# Interface mutations in a nanobody against an antibiotic biosynthesis monooxygenase

The starting design was a 122-residue nanobody (VHH), modelled with its CDR3 loop lying against the helices and strands of an antibiotic biosynthesis monooxygenase from Alphaproteobacteria. All structures and binding outcomes here were computed, not measured.

Target sequence: MGIEPRSGPVIVTIEWLIREEDVVEFLKAMAERRRIRRRDGARHWTLLRDLTDPELWVERYDTPTWVEYVRQAQRITQADAEIADRVRALHKGPNPPVVHRMIERETATLPRGLPPQQSRQDGPGHPA

Starting nanobody: QVQLQESGGGLVQAGGSLRLSCAVSGSVSSMVSMDWYRQAPGKQRELVASLGQGGMTDYADSVKGRFTITRDNAKNTVYLQMNSLKPEDTAVYYCHANKPNERYPDYLFEYWGQGTQVTVSS

Backbone model:
């Protein structure tokens, strides 16, 4: 069964593999990338570094809806492409960065129309 | 490099049905979304139906309950089943796709078909 595209937010992650020697250049380019993402409507843009594999970085942002994600992802100018090229050139290995496009799911509230008595315990999962 | 070719348009009486097909020269499964748009003379092009990753669908309010978008990955084809057609549905219908850029896959290229005419007579 399909999920209505009006559901949001859409969370996007991009996995970057960056050699330690390239980190300074990567951070410089990612500062421009944050500006571009925010210009185009991305929210909550963050750059994360994996604690186990320090070459793994995750760029994360969200948009309110699927349609807004698609519109911003289509909006690439020549100047934006130059920044994309700089970051891409730093990405390790032969494969392009892995992109995940995810939609938030609630854990404490059942979808509309389900009987409350058929739900599992309706509290949230264990805290971190 | 992706080519989209619509077929199945034509003249149909109000209340009738029509199924549009969109043949994709690449893999349908590689697309982030496949969509149908339509444009009536003198009007702006409007989204009719969208089929996204995870099987997400969206429909314009004017067609909900009457139109269904589906895909057949084995045939690399997307369909628009149009039931209970009204004269207001008369338009050129366009197949549309969004594909990840090979070099920067967080960006999308969009592709358009040439369109197929649907005419609904009273």
């Amino acid at each position: 069964m399909g999920i209505e595209p009006r559901s949001g937010p859409v969370i996007v992650t991009i996995e970057w593999l960056i050699r330690e020697e390239d980190v300074v250049e990567f951070l410089k380019a990612m500062a421009e990338r944050r500006r571009i993402r925010r210009r185009d409507g991305a929210r909550h843009w963050t750059l994360l570094r994996d604690l186990t594999d320090p070459e793994l970085w995750v760029e994360r942002y969200d948009t309110p809806t699927w349609v807004e994600y698609v519109r911003q992802a289509q909006r690439i100018t020549q100047a934006d492409a130059e920044i994309a090229d700089r970051v891409r050139a730093l990405h390790k290995g032969p494969n392009p960065p892995v992109v995940h496009r995810m939609i938030e799911r609630e854990t404490a509230t059942l979808p509309r129309g389900l009987p409350p008595q058929q739900s599992r315990q309706d509290g949230p999962g264990h805290p971190a | 490099q992706v080519q989209l070719q619509e077929s199945g348009g034509g003249l149909v009486q109000a209340g009738g049905s029509l199924r549009l097909s969109c043949a994709v020269s690449g893999s349908v499964s590689s697309m982030v979304s496949m969509d149908w748009y339509r444009q009536a003379p003198g009007k702006q092009r409007e989204l009719v139906a969208s089929l996204g990753q995870g099987g997400m669908t969206d429909y314009a309010d004017s067609v909900k309950g009457r139109f269904t978008i589906t895909r057949d990955n084995a045939k690399n084809t997307v369909y628009l089943q149009m039931n209970s057609l009204k004269p207001e549905d008369t338009a050129v219908y366009y197949c549309h796709a969004n594909k990840p850029n090979e070099r920067y896959p967080d960006y999308l290229f969009e592709y358009w078909g040439q369109g197929t005419q649907v005419t609904v007579s009273s």

Numbering is sequential along each chain, and residues are the binder's unless marked as the target's. In CDR3, Asp106 formed salt bridges with target Arg33 and Arg37, while Arg103 and Tyr104 engaged target Asp85. Tyr107 and Leu108 lay against target Ala73, and Asn98 and Glu110 hydrogen-bonded to target Gln74. Val32 in CDR1 and Met56 in CDR2 rested on target Trp66. Each variant was compared with the template, the best design up to that point.

(1) For aspartate in place of Glu102 and serine in place of Pro105, both in CDR3, predicted binding was flat. Position 102 had little contact to lose. Serine gave up proline's packing against target Pro96 and Val99 as the pose shifted, but kept contact with target Pro97 and a backbone hydrogen bond to target Arg101, which may have sufficed. Neither mutation was kept.

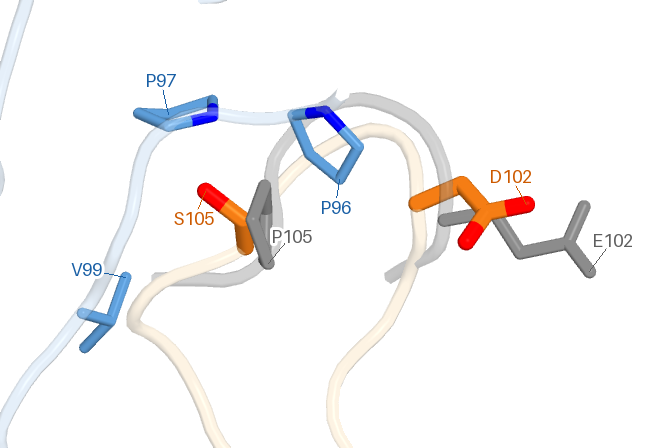
Serine in place of Pro105 and aspartate in place of Glu102, with old side chains gray, new ones orange, and target Pro96, Pro97 and Val99 blue. Here and below, any dashes link polar atoms that lie close in one sampled model; a bond that most other predictions lack is treated as absent in the text.

(2) Modelling suggested that, with histidine in place of Tyr104 and methionine in place of Tyr107, the binder retained its affinity. Histidine preserved the hydrogen bond to target Asp85, and methionine still covered target Ile76, though no longer Ala73. Each apparently supplied the main function of the tyrosine it replaced. The template was unchanged.

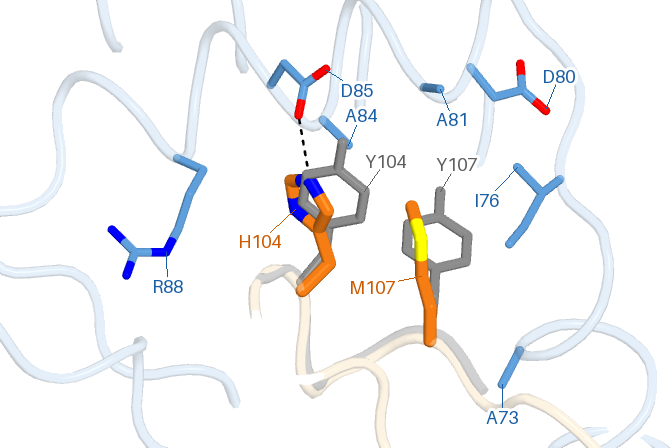
Histidine in place of Tyr104 and methionine in place of Tyr107, with target Ala73, Ile76 and Asp85.

(3) The complex with asparagine in place of Asp58 and leucine in place of Asp106 was predicted to be less tight than the template's. Asn58, in CDR2, gained packing against target Gly2 and Glu4. Leucine still met target Ile14 but could not pair with target Arg33 and Arg37, the likelier source of the loss. Both mutations were dropped.

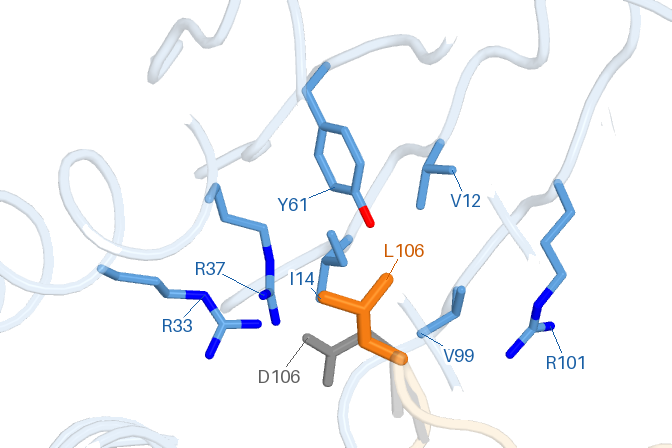
Leucine in place of Asp106, with target Ile14, Arg33 and Arg37.

(4) With leucine in place of Arg103 and lysine in place of Tyr104, the target was expected to find the binder an essentially unchanged partner. The salt bridge to target Asp85 passed from position 103 to Lys104, perhaps offsetting tyrosine's lost packing against target Ile76. The starting design remained the template.

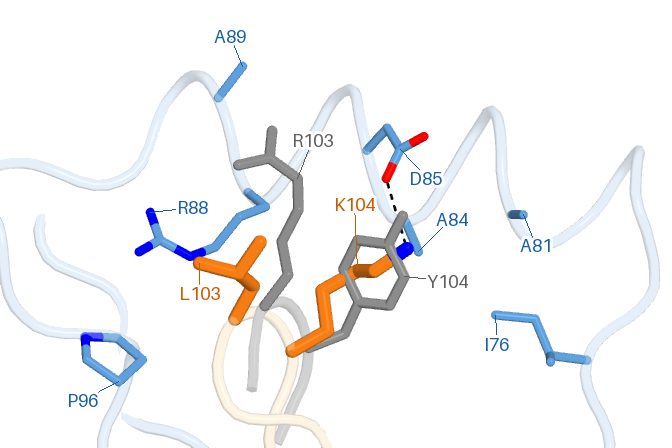
Leucine in place of Arg103 and lysine in place of Tyr104, with target Ile76, Asp85 and Arg88.

(5) The binder bearing isoleucine in place of Val32 and leucine in place of Asn98 was predicted to hold the target better than the template did. The pose shifted, with Ile32 keeping valine's partners, target Trp66 and Arg101. Leu98 exchanged a hydrogen bond to target Gln74 for packing against target Trp66 and Val70, plausibly a better match for that nonpolar helix face. Both mutations were carried forward.

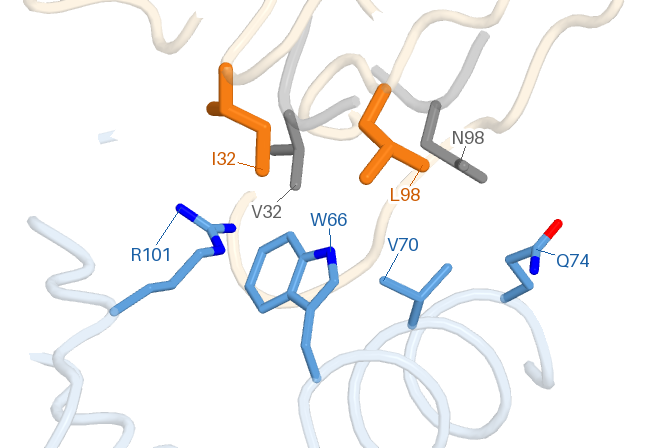
Isoleucine in place of Val32 and leucine in place of Asn98, with target Trp66, Val70, Gln74 and Arg101.

(6) Grafting glutamate in place of Pro100 and threonine in place of Leu108 onto the new template left its computed grip about the same. In a shifted pose, Glu100 in CDR3 gained a salt bridge to target Arg101. Thr108 lost leucine's packing against target Tyr69 and Ala73 and its backbone hydrogen bond with the latter. Gain and loss may have cancelled, and neither mutation was kept.

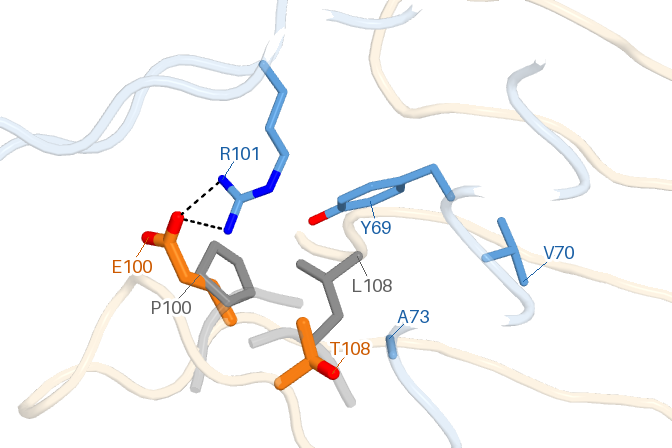
Glutamate in place of Pro100 and threonine in place of Leu108, with target Tyr69, Ala73 and Arg101.

(7) For asparagine in place of Arg103 and proline in place of Leu108, predicted binding was sharply down. Asn103 lost the salt bridge to target Asp85. Proline kept leucine's packing partners but, lacking an amide hydrogen, lost the backbone bond with target Ala73. Because variant 6 had tolerated losing that bond, proline's rigid ring may also have strained the loop. The pose shifted, and the variant was discarded.

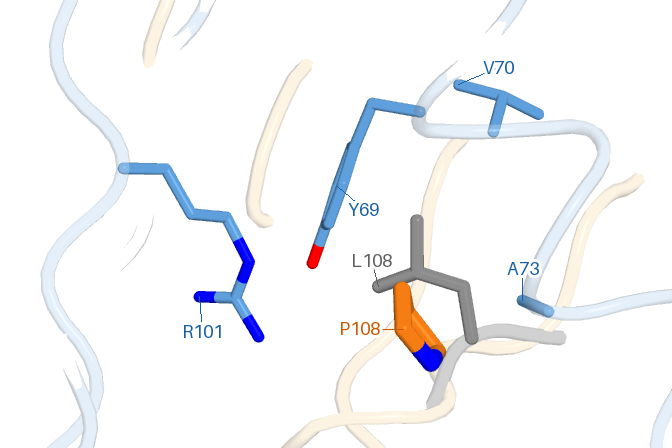
Proline in place of Leu108, with target Tyr69, Val70 and Ala73.

(8) Modelling suggested that, with asparagine in place of Leu98 and leucine in place of Arg103, the binder lost affinity. The reversion at 98 removed its packing against target Trp66 and Val70. Leu103 gave up the salt bridge to target Asp85, this time with no lysine to take it over. Either loss could have contributed, and the template stood.

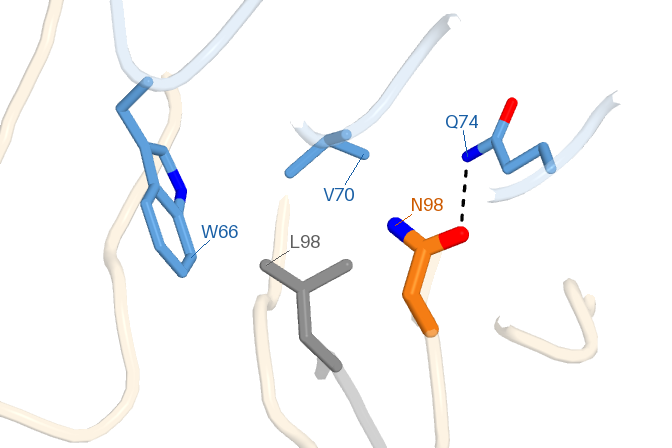
Asparagine in place of Leu98, with target Trp66, Val70 and Gln74.

(9) The complex with tyrosine in place of Asp58 and asparagine in place of Arg103 was computed to be about as tight as the template's. Tyr58 stayed against target Gly2 and replaced a hydrogen bond to the backbone of target Glu4 with packing. Asn103 again lost the salt bridge, and its tolerance here pointed to proline as the main liability in variant 7. Neither mutation was adopted.

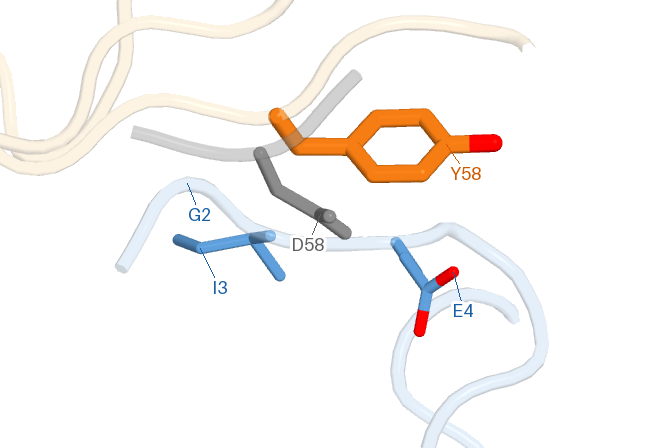
Tyrosine in place of Asp58, with target Gly2, Ile3 and Glu4.

(10) With arginine in place of Tyr107 and aspartate in place of Glu110, the binder was expected to be a looser partner. Asp110 maintained glutamate's contacts with target Gln74. Arg107 hydrogen-bonded to the backbone of target Gln72 and Arg75, but left target Ile76 and approached target Arg37. Charge repulsion and lost nonpolar contact probably outweighed the new bonds. The template was retained.

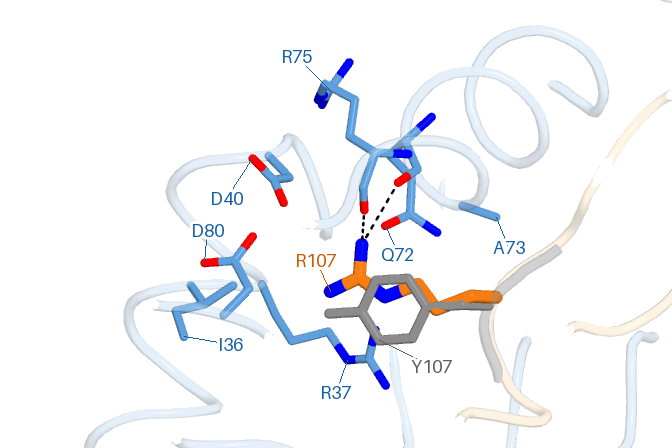
Arginine in place of Tyr107, with target Arg37, Gln72, Ala73 and Arg75.

(11) The binder bearing tyrosine in place of Leu51 and glutamate in place of Asp106 was predicted to hold the target less well than the template did. Leu51, in CDR2, had only grazed the target, and tyrosine found no lasting contact. Glu106 preserved the salt bridges to target Arg33 and Arg37, but the pose shifted and packing by Leu47 and Glu110 was lost. The longer acid may have displaced the loop, although an indirect effect of Tyr51 was also possible. Both were dropped.

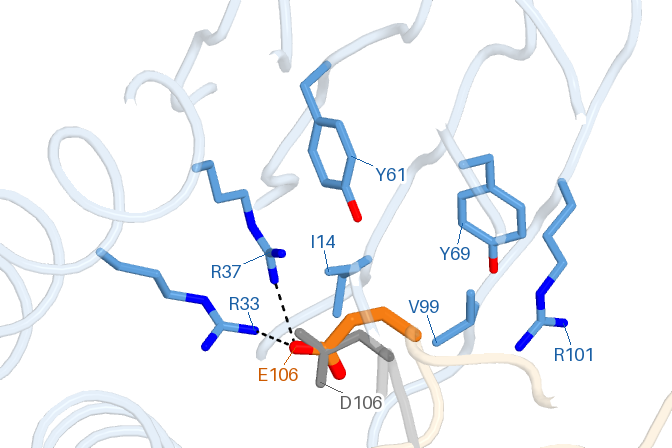
Glutamate in place of Asp106, with target Ile14, Arg33, Arg37 and Val99.

(12) Introducing tyrosine in place of Pro100 and histidine in place of Tyr104 greatly loosened the modelled grip. Tyr100 lay against target Arg101, which proline had only brushed, while Ile32 lost contact with that arginine. His104 kept tyrosine's partners and had been tolerated in variant 2, so suspicion fell on the bulk at 100. The contacts did not explain the size of the loss. The template was unchanged.

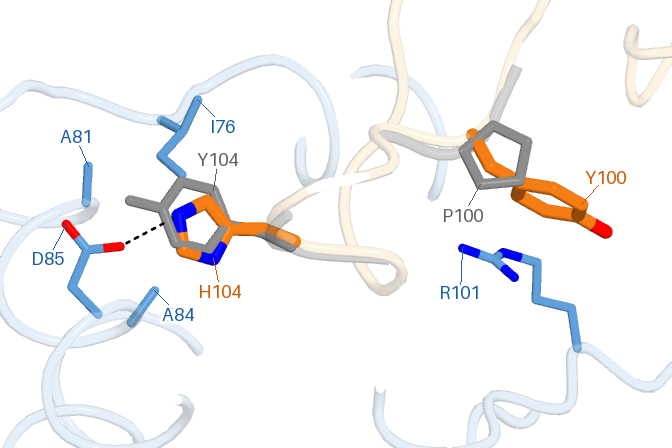
Tyrosine in place of Pro100 and histidine in place of Tyr104, with target Ile76, Asp85 and Arg101.

(13) For isoleucine in place of Ser33 in CDR1 and tyrosine in place of Gly52 in CDR2, predicted binding was up. The small original residues had made almost no contact. Ile33 now packed against target Arg6 and Trp66, and Tyr52 both lay against and hydrogen-bonded to that arginine. Target Arg6 also gained a salt bridge from Asp35 and a hydrogen bond from Ser50. Enclosing it probably outweighed some packing lost elsewhere, and both mutations entered the template.

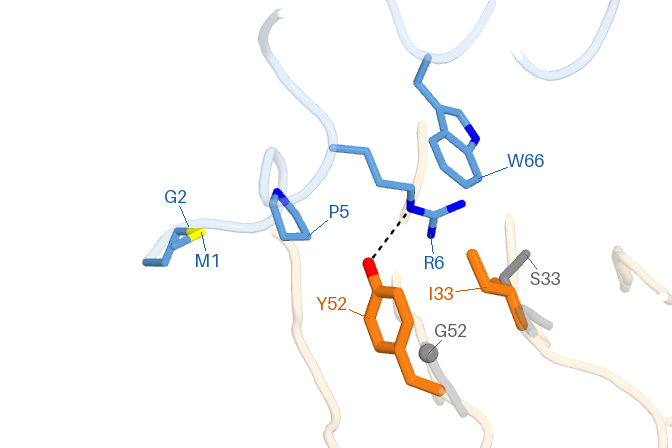
Isoleucine in place of Ser33 and tyrosine in place of Gly52, with target Arg6 and Trp66.

(14) Modelling suggested that, with isoleucine in place of both Ser50 and Asp106, the binder lost much of its affinity. Ile50 could not supply serine's hydrogen bond to target Arg6, and the bonds from Asp35 and Tyr52 to that arginine also disappeared. Ile106 added packing but forfeited the salt bridges to target Arg33 and Arg37. Nonpolar contact apparently could not replace polar partners for these arginines. The variant was discarded.

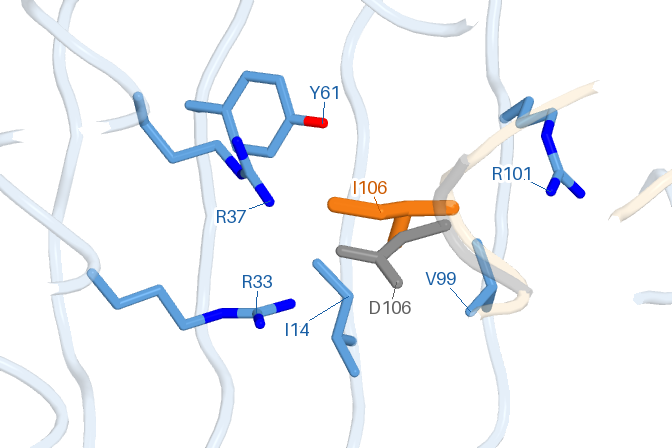
Isoleucine in place of Asp106, with target Ile14, Arg33, Arg37 and Val99.

(15) The complex with tryptophan in place of Ile32 and serine in place of Tyr107 was predicted to be far less tight than the template's. The binder adopted a different pose, with Trp32 reaching target Trp66, Tyr69 and Val70 as well as Arg101. Ser107 hydrogen-bonded to target Arg88 but lost tyrosine's packing against target Ala73, Arg75 and Ile76. That loss, tryptophan's bulk or both may have unseated the binder. Neither mutation was kept.

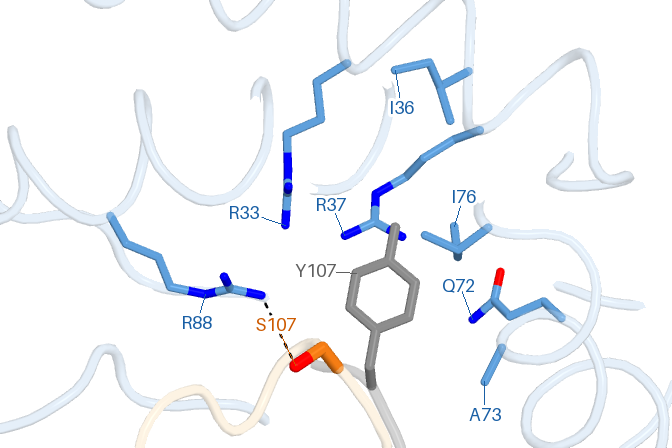
Serine in place of Tyr107, with target Ala73, Ile76 and Arg88.

(16) With phenylalanine in place of Ile32 and arginine in place of Glu102, the binder was expected to be about as good a partner as before. Phe32 kept contact with target Arg101 and added target Trp66, without evident benefit. Position 102 only skimmed target Arg88 with either charge, which may explain why the reversal was tolerated. The template stood.

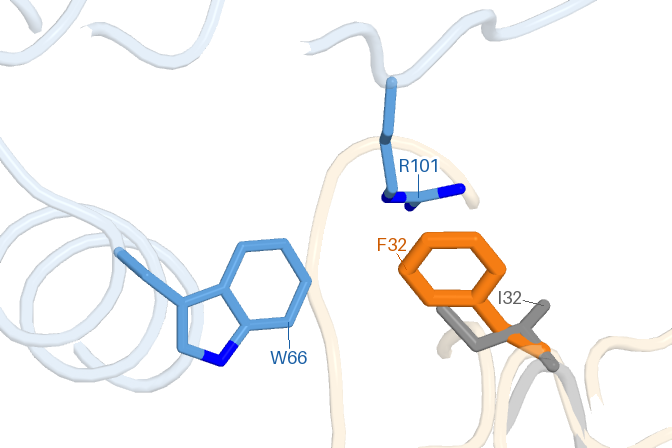
Phenylalanine in place of Ile32, with target Trp66 and Arg101.

(17) Introducing aspartate in place of both Ser50 and Tyr107 greatly loosened the computed grip. The pose shifted, and target Arg6 lost its contacts with binder positions 33, 35, 50 and 52, despite the added negative charge. Asp107 scarcely reached target Ala73 and Ile76, a nonpolar surface probably ill suited to a short, charged side chain. Both mutations were dropped.

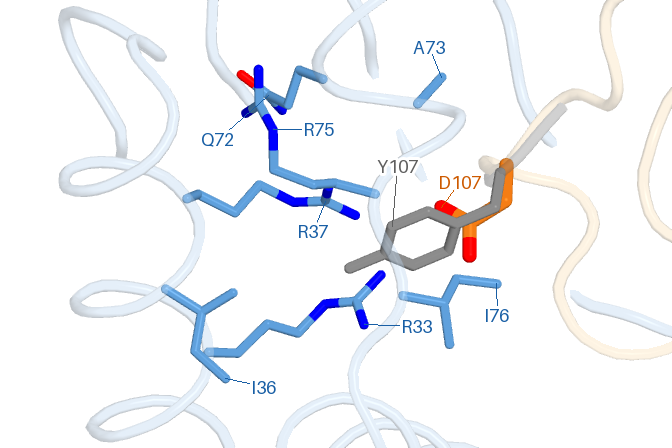
Aspartate in place of Tyr107, with target Ala73, Arg75 and Ile76.

The best design was variant 13, predicted to bind far better than the starting nanobody. It carried isoleucine in place of both Val32 and Ser33, tyrosine in place of Gly52 and leucine in place of Asn98.

Final nanobody: QVQLQESGGGLVQAGGSLRLSCAVSGSVSSMIIMDWYRQAPGKQRELVASLYQGGMTDYADSVKGRFTITRDNAKNTVYLQMNSLKPEDTAVYYCHALKPNERYPDYLFEYWGQGTQVTVSS

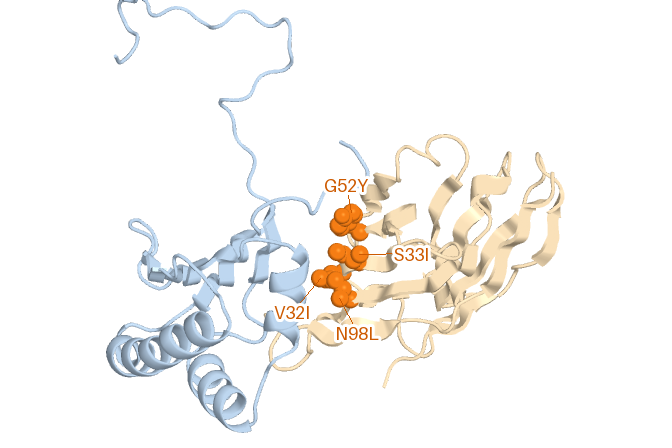
The final complex, with the target pale blue, the binder pale orange and the side chains that differ from the start as orange spheres.

Because mutations came in pairs, preferences at single positions remained inferences. The predictions favored aspartate at 106, facing target Arg33 and Arg37, and a large, uncharged side chain at 107, against target Ile76. They also favored nonpolar residues at 32, 33 and 98 around target Trp66, Val70 and Arg101, and the combination of Ile33, Asp35, Ser50 and Tyr52 around target Arg6. Every residue tried at 104 could bond to target Asp85, while 102, 103 and 105 each tolerated change in some pairing. The predictions argued against nonpolar or longer residues at 106, charged or small ones at 107, isoleucine or aspartate at 50, proline at 108 and, more tentatively, tyrosine at 100 and tryptophan at 32.